Mutations in a nanobody against a DinB-like protein

The nanobody covered a patch of a DinB-like domain-containing protein from Cytophagales, where aromatic side chains on a helix lay between a basic cluster and a proline-rich loop. All structures and changes in binding were computed, not measured.

Target: MDIQTDLISPLMHYHYSLDRYSDEQFAAKPSEEAWSLGQMYEHLYVATTFFFMANVKRCLEKRKGQEGGEMNDSGRKVLQYNSFPPIKLKVPEALQGPEPVARSRAEYRPLWEVMVRQVEVLAQEVGTDPGLYKTPNPTFGWLNAEEWLRVCGMHTRHHLRQQQEREAWLGL

Starting nanobody: EVQLVESGGGLVQAGESLRLSCAASGSLSDFLLVGWYRQPPGKQREGVAAIDDDDITEYAESVKGRFAISKANAKNTVYLQMNSLRPEDTAVYYCKVMGEDAGYWGQGTQVTVSS

A model of the two together, with the target as the first chain:
């Protein structure tokens, strides 16, 4: 896994993009069912911090999981492609909730900085992990720390299309 | 499927304290994140406080230092201790849990803070 290309750079792209939006653009929604940029940022922040990095930490600390266990077929396929393939996969909706509640645009700058630093620290520790301890992913089965990082990268890159679509709608 | 029931709301005077409870029908240790949100009159719903499965907490700036979120997994209950209440804390307060398959909202409890 190339952590810089696959995860860190995409996360930093979202961070730098904050300066390109006004507060009104950040909060604007195309419809009641569509997310604003702010809601997308909240979703990414919560998923990365409280789902993906939490599980990386659990694997490293050998908590709330087990040694062994297998990925399912969907997990093996996405890891093989290092991306979500054109086959539809069910992503856990619980982390998204029915509607993320966005914070102000200014609040995300320091939150993003802390989050990326946490990701960098944990990724270094994963480099020495033997990969035996795993925690369950509801979509992909049992994942070790490195596999959790890889799926986090796929999730982060997956939302780039959503960001681009929202920016285009805003005329950016 | 999880049901959430908030309680502990009511009418209080500015400066007083109130403790909200949210009882879950399932084990709280099965959820990744538990939070309190509020909807002030005529405004959009906003986040207040959250606690994750590792007991890491976050707070909105407007309540930091005054409110405290906690949970008791043995009771399947999450709490919001609200100190030094102000009239602008008047809102319907909702708890929300995020599990592996879905997020669930409670029905809300009214908190009214008079001056």
């Amino acid at each position: 896994m190339d952590i810089q290309t696959d995860l860190i750079s995409p996360l930093m792209h979202y961070h730098y993009s904050l300066d390109r939006y006004s507060d009104e653009q950040f909060a604007a929604k195309p419809s009641e069912e569509a997310w604003s940029l702010g809601q997308m940022y909240e979703h990414l922040y919560v998923a990365t911090t409280f789902f993906f990095m939490a599980n990386v930490k659990r694997c490293l600390e050998k908590r709330k999981g087990q040694e062994g266990g297998e990925m399912n077929d969907s997990g093996r396929k996405v890891l093989q492609y290092n991306s979500f393939p054109p086959i539809k996969l069910k992503v856990p909706e619980a982390l998204q909730g029915p509607e993320p509640v966005a914070r102000s645009r200014a609040e995300y700058r320091p939150l993003w900085e802390v989050m990326v630093r946490q990701v960098e620290v944990l990724a270094q520790e994963v480099g020495t992990d033997p990969g035996l301890y795993k925690t369950p992913n509801p979509t992909f089965g049992w994942l070790n720390a490195e596999e959790w990082l890889r799926v986090c990268g796929m999730h982060t890159r997956h939302h780039l299309r959503q960001q681009q679509e929202r920016e285009a709608w805003l005329g950016l | 499927e999880v049901q959430l029931v908030e309680s502990g709301g009511g009418l209080v005077q500015a400066g007083e304290s109130l403790r909200l409870s949210c009882a879950a029908s399932g084990s709280l240790s099965d959820f990744l994140l538990v939070g309190w949100y509020r909807q002030p009159p005529g405004k959009q719903r906003e986040g207040v406080a959250a606690i994750d499965d590792d007991d890491i907490t976050e707070y909105a700036e407007s309540v930091k230092g005054r409110f405290a979120i906690s949970k008791a997994n043995a009771k399947n209950t999450v709490y919001l201790q609200m100190n030094s209440l102000r009239p602008e804390d008047t809102a319907v307060y909702y708890c929300k849990v995020m599990g592996e398959d879905a997020g669930y909202w409670g029905q809300g409890t009214q908190v009214t803070v008079s001056s």

Residues were numbered sequentially along each chain, without an antibody numbering scheme.

The L32E/D54Y mutant was predicted to bind far worse than the starting design. In CDR1, L32 had packed on target F51, while D54 in CDR2 had formed salt bridges with target R58, R63 and K64. No reliable pose emerged, plausibly because both a greasy contact and a charge pairing were sacrificed.

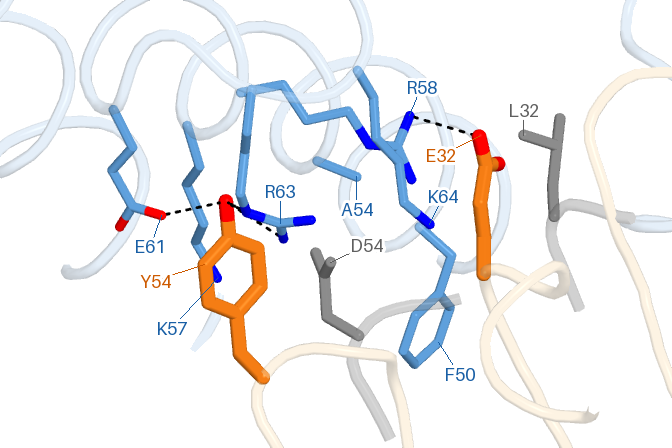
L32E/D54Y near target F50, R58, R63 and K64, with old side chains gray, new ones orange and target residues blue. These views use one predicted model apiece and draw its polar contacts as dashes; the discussion ignores those that don't recur across predictions.

Against the starting design, D52T lost heavily on predicted affinity. D52 in CDR2 had rested on target F50, and the mutant could not be placed confidently. Threonine's branched side chain may have fitted poorly against the ring.

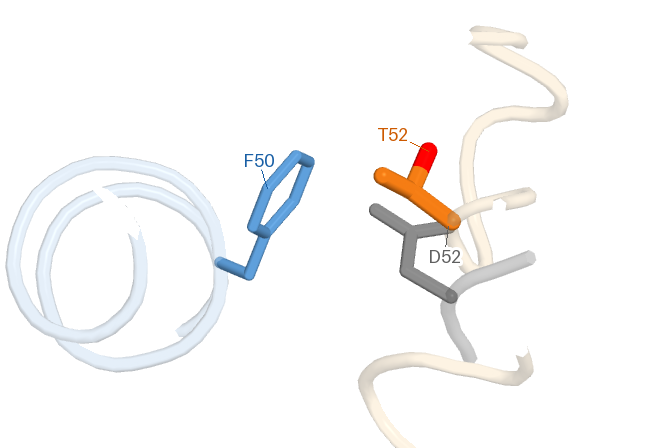
D52T beside target F50.

In the L33I/D52A mutant, predicted binding was far weaker than at the start. Both original residues had packed on target F50, and the pose became uncertain. Either the branching of isoleucine or the loss of a polar group could have been responsible.

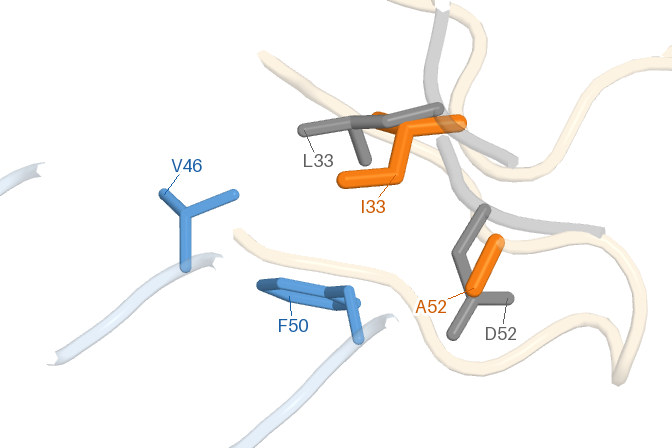
L33I/D52A with target V46 and F50.

D52S greatly helped predicted binding and became the best design so far. Serine kept the contact with target F50, probably sparing the cost of holding a charge against a nonpolar ring while avoiding threonine's extra methyl group.

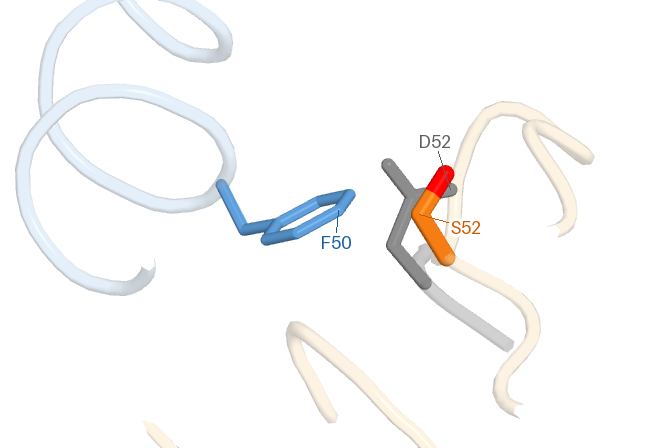
D52S next to target F50.

With E58W/E100V, the nanobody was expected to bind far less readily than the best design so far. E58 in CDR2 had hydrogen-bonded to target Y45, packed on Y45 and F50, and paired with target R103. The backbone of E100 in CDR3 had hydrogen-bonded to that of target L95. No dependable pose remained, perhaps because tryptophan could not replace the acid's interactions.

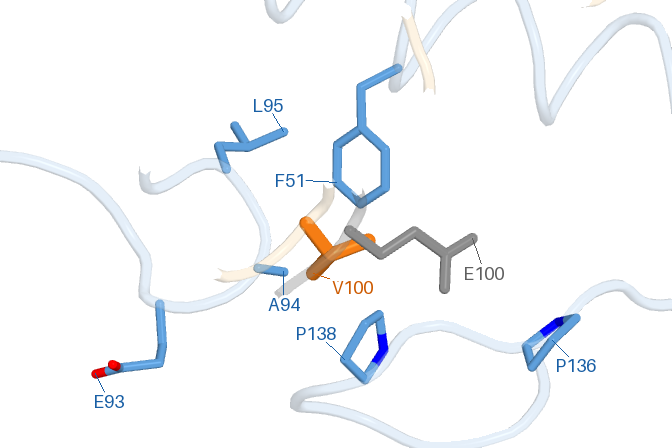
E100V, overlaid on the earlier design's pose, near target F51, L95 and P138.

The M98Q/A102S mutant was predicted to bind better and was carried forward. In CDR3, M98 had packed on target V46, whereas glutamine lay against target P98. Position 102 only grazed the target loop before and after. Nanobody I56 gained a contact with target F50 and W105 lost one with target P98, suggesting a shift in seating that could not be assigned to either mutation.

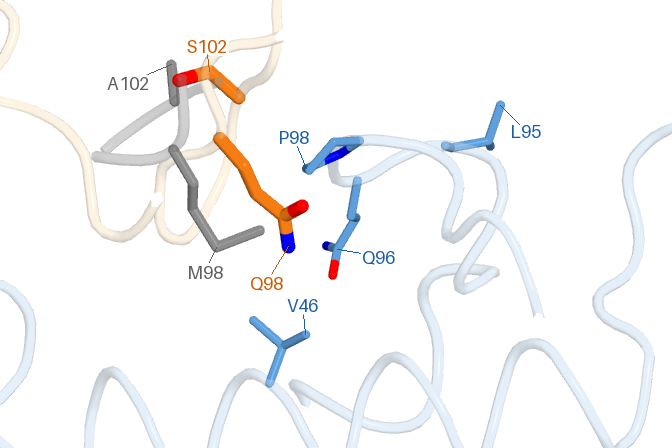
M98Q/A102S with target V46, L95, Q96 and P98.

Against the new best design, S52N/Q98D lost by a wide margin on predicted affinity. The original residues had touched target F50 and P98, respectively, and the mutant had no trustworthy pose. A larger side chain at 52 or a charge beside the proline may have been unfavorable.

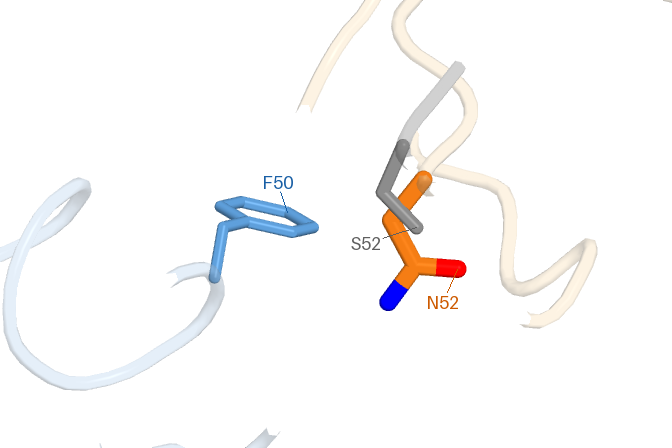
S52N beside target F50.

In the L32I/E100P mutant, modelled binding was stronger, making it the best design so far. Both positions packed on target F51 before and after, while nanobody Q98 lost its contact with target P98. Proline may have stiffened CDR3 and suited the ring better than glutamate, although its effect was not separated from that of isoleucine.

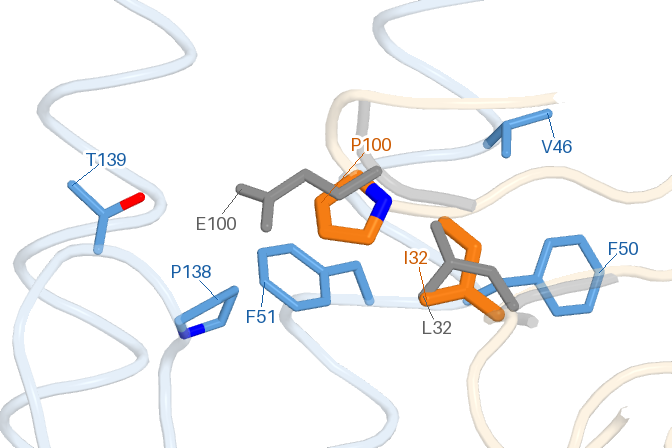
L32I/E100P with target F50, F51 and P138.

S52E hurt predicted binding severely. Serine had sat against target F50, and glutamate left no convincing pose. This single mutation supported the inference that length and charge were unwelcome beside that ring.

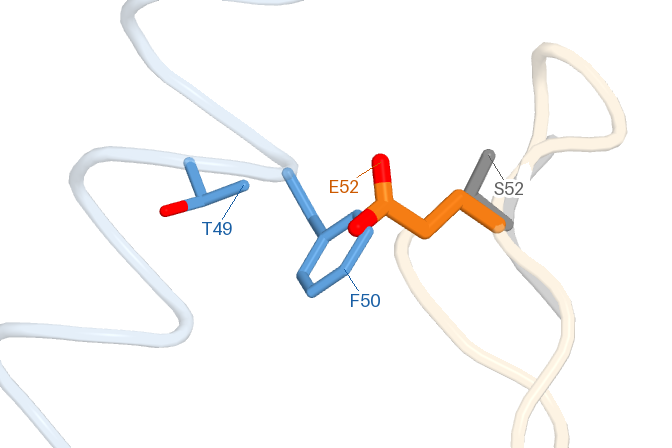
S52E, overlaid on the earlier design's pose, with target T49 and F50.

With I32S/L33K, the nanobody was expected to bind much less readily. I32 had covered target F51, and L33 had covered V46 and F50. The mutant could not be positioned reliably, consistent with polar side chains being poor partners for this hydrophobic patch.

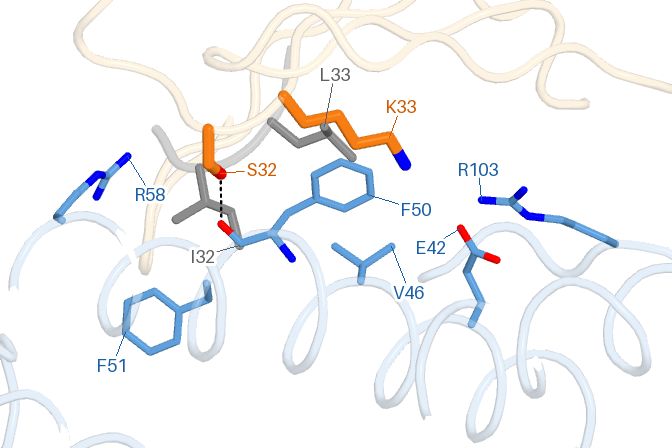
I32S/L33K near target V46, F50 and F51.

The S52K/Y104N mutant was predicted to bind far worse than the best design so far. S52 had packed on target F50, whereas Y104 in CDR3 had only brushed target P98. The pose was uncertain, and the long, charged lysine seemed the likelier cause, though it was not tested alone.

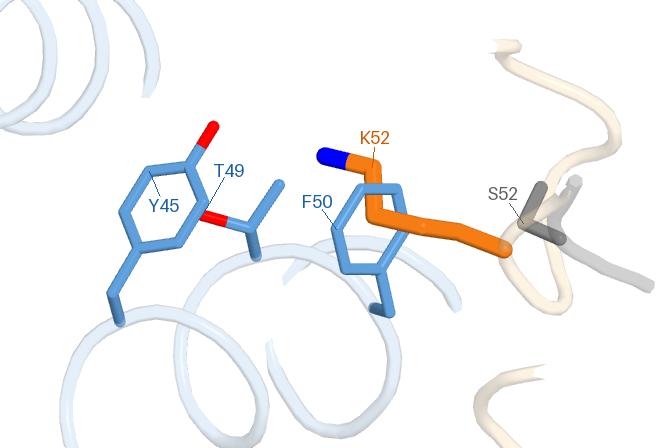
S52K, overlaid on the earlier design's pose, with target Y45, T49 and F50.

Against the best design so far, D53R/S102A lost on predicted affinity. D53 in CDR2 had formed salt bridges with target R58 and K64, plus a backbone hydrogen bond to K64. Arginine instead packed against R58, bringing like charges together, and nanobody D54 lost its bridge to K64. Position 102 stayed peripheral, so the charge reversal probably explained the loss.

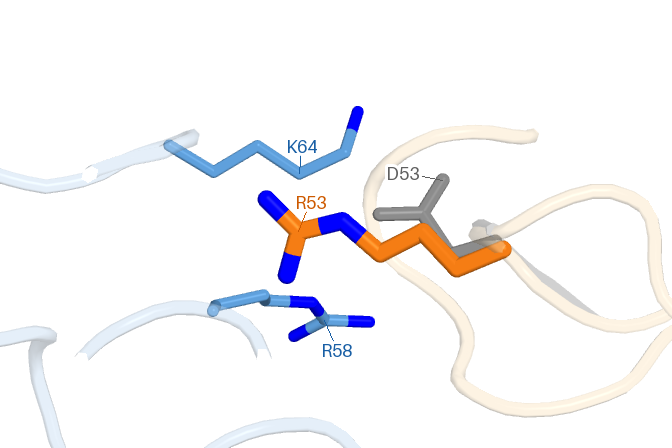
D53R facing target R58 and K64.

In the Q98W/P100E mutant, computed binding was much weaker. Tryptophan, like glutamine, scarcely reached target V46, while position 100 moved from target F51 to P138. Uncovering F51 may have contributed, but these contacts did not fully explain the size of the drop.

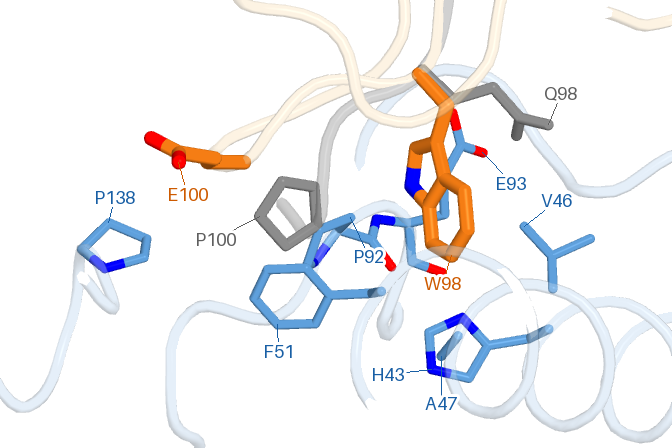
Q98W/P100E near target V46, F51 and P138.

K96R/G103H left predicted binding about the same and was not kept. Arginine retained lysine's hydrogen bond to the backbone of target E99 but lost its packing on target P98. Histidine, replacing a CDR3 glycine that made little contact, packed on both residues and also hydrogen-bonded to the E99 backbone. The gains and losses may have cancelled.

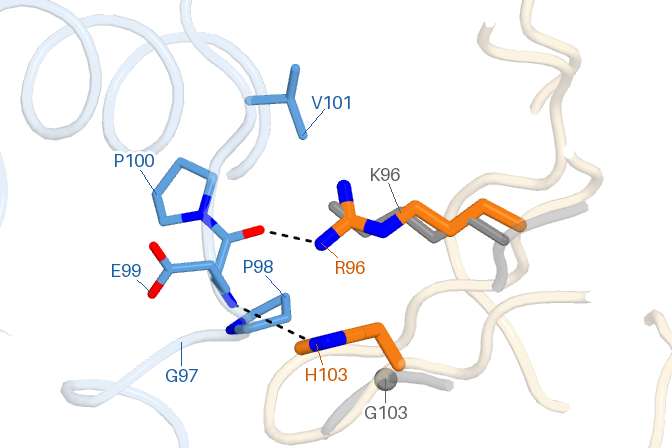
K96R/G103H along target G97, P98 and E99.

With E58Y/Y104F, the nanobody was expected to bind far less readily than the best design so far. E58 had engaged target Y45, F50 and R103, while Y104 had been marginal, and no reliable pose was found. As with tryptophan, an aromatic ring at 58 could not supply the salt bridge, although both substitutions came with a second mutation.

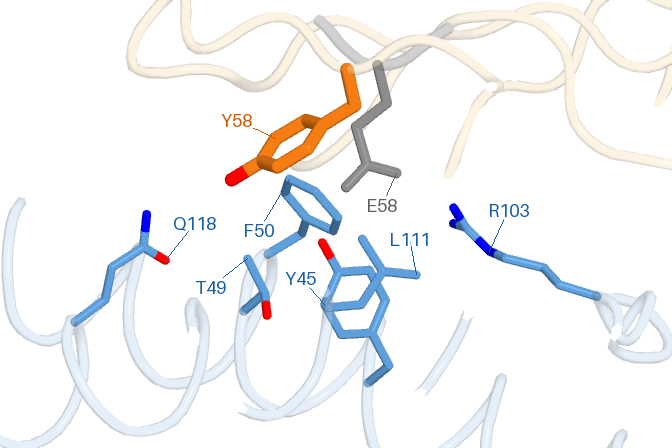
E58Y with target Y45, F50 and R103.

The best design overall carried L32I/D52S/M98Q/E100P/A102S. It had a confidently modelled interface and was predicted to bind far better than the starting nanobody.

Final nanobody: EVQLVESGGGLVQAGESLRLSCAASGSLSDFILVGWYRQPPGKQREGVAAISDDDITEYAESVKGRFAISKANAKNTVYLQMNSLRPEDTAVYYCKVQGPDSGYWGQGTQVTVSS

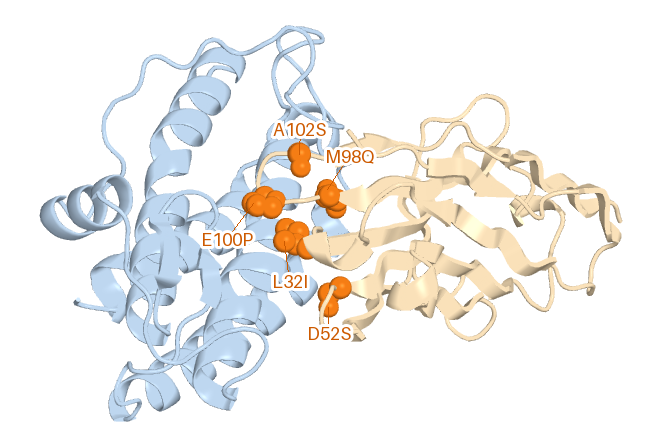
The final complex, with the target pale blue, the nanobody pale orange and side chains that differ from the start as orange spheres.

The predictions favored a binder that covered the target's hydrophobic patch with nonpolar side chains: I32 and P100 on target F51, L33 on V46 and F50, and I56 on F50. Position 52, also against F50, did best with small, uncharged serine, the only gain traced to a single mutation. Around this core, they favored acids at 53 and 54 for the target's R58/R63/K64 cluster, and glutamate at 58 for target Y45 and R103. Nanobody Y37, K96 and W105 held the target loop from P98 to V101, where added contacts brought no net predicted gain. They argued most directly against threonine or glutamate at 52. On the evidence of paired mutations, they also disfavored polar residues at 32 and 33, and replacing the acids at 53, 54 or 58 with basic or aromatic side chains.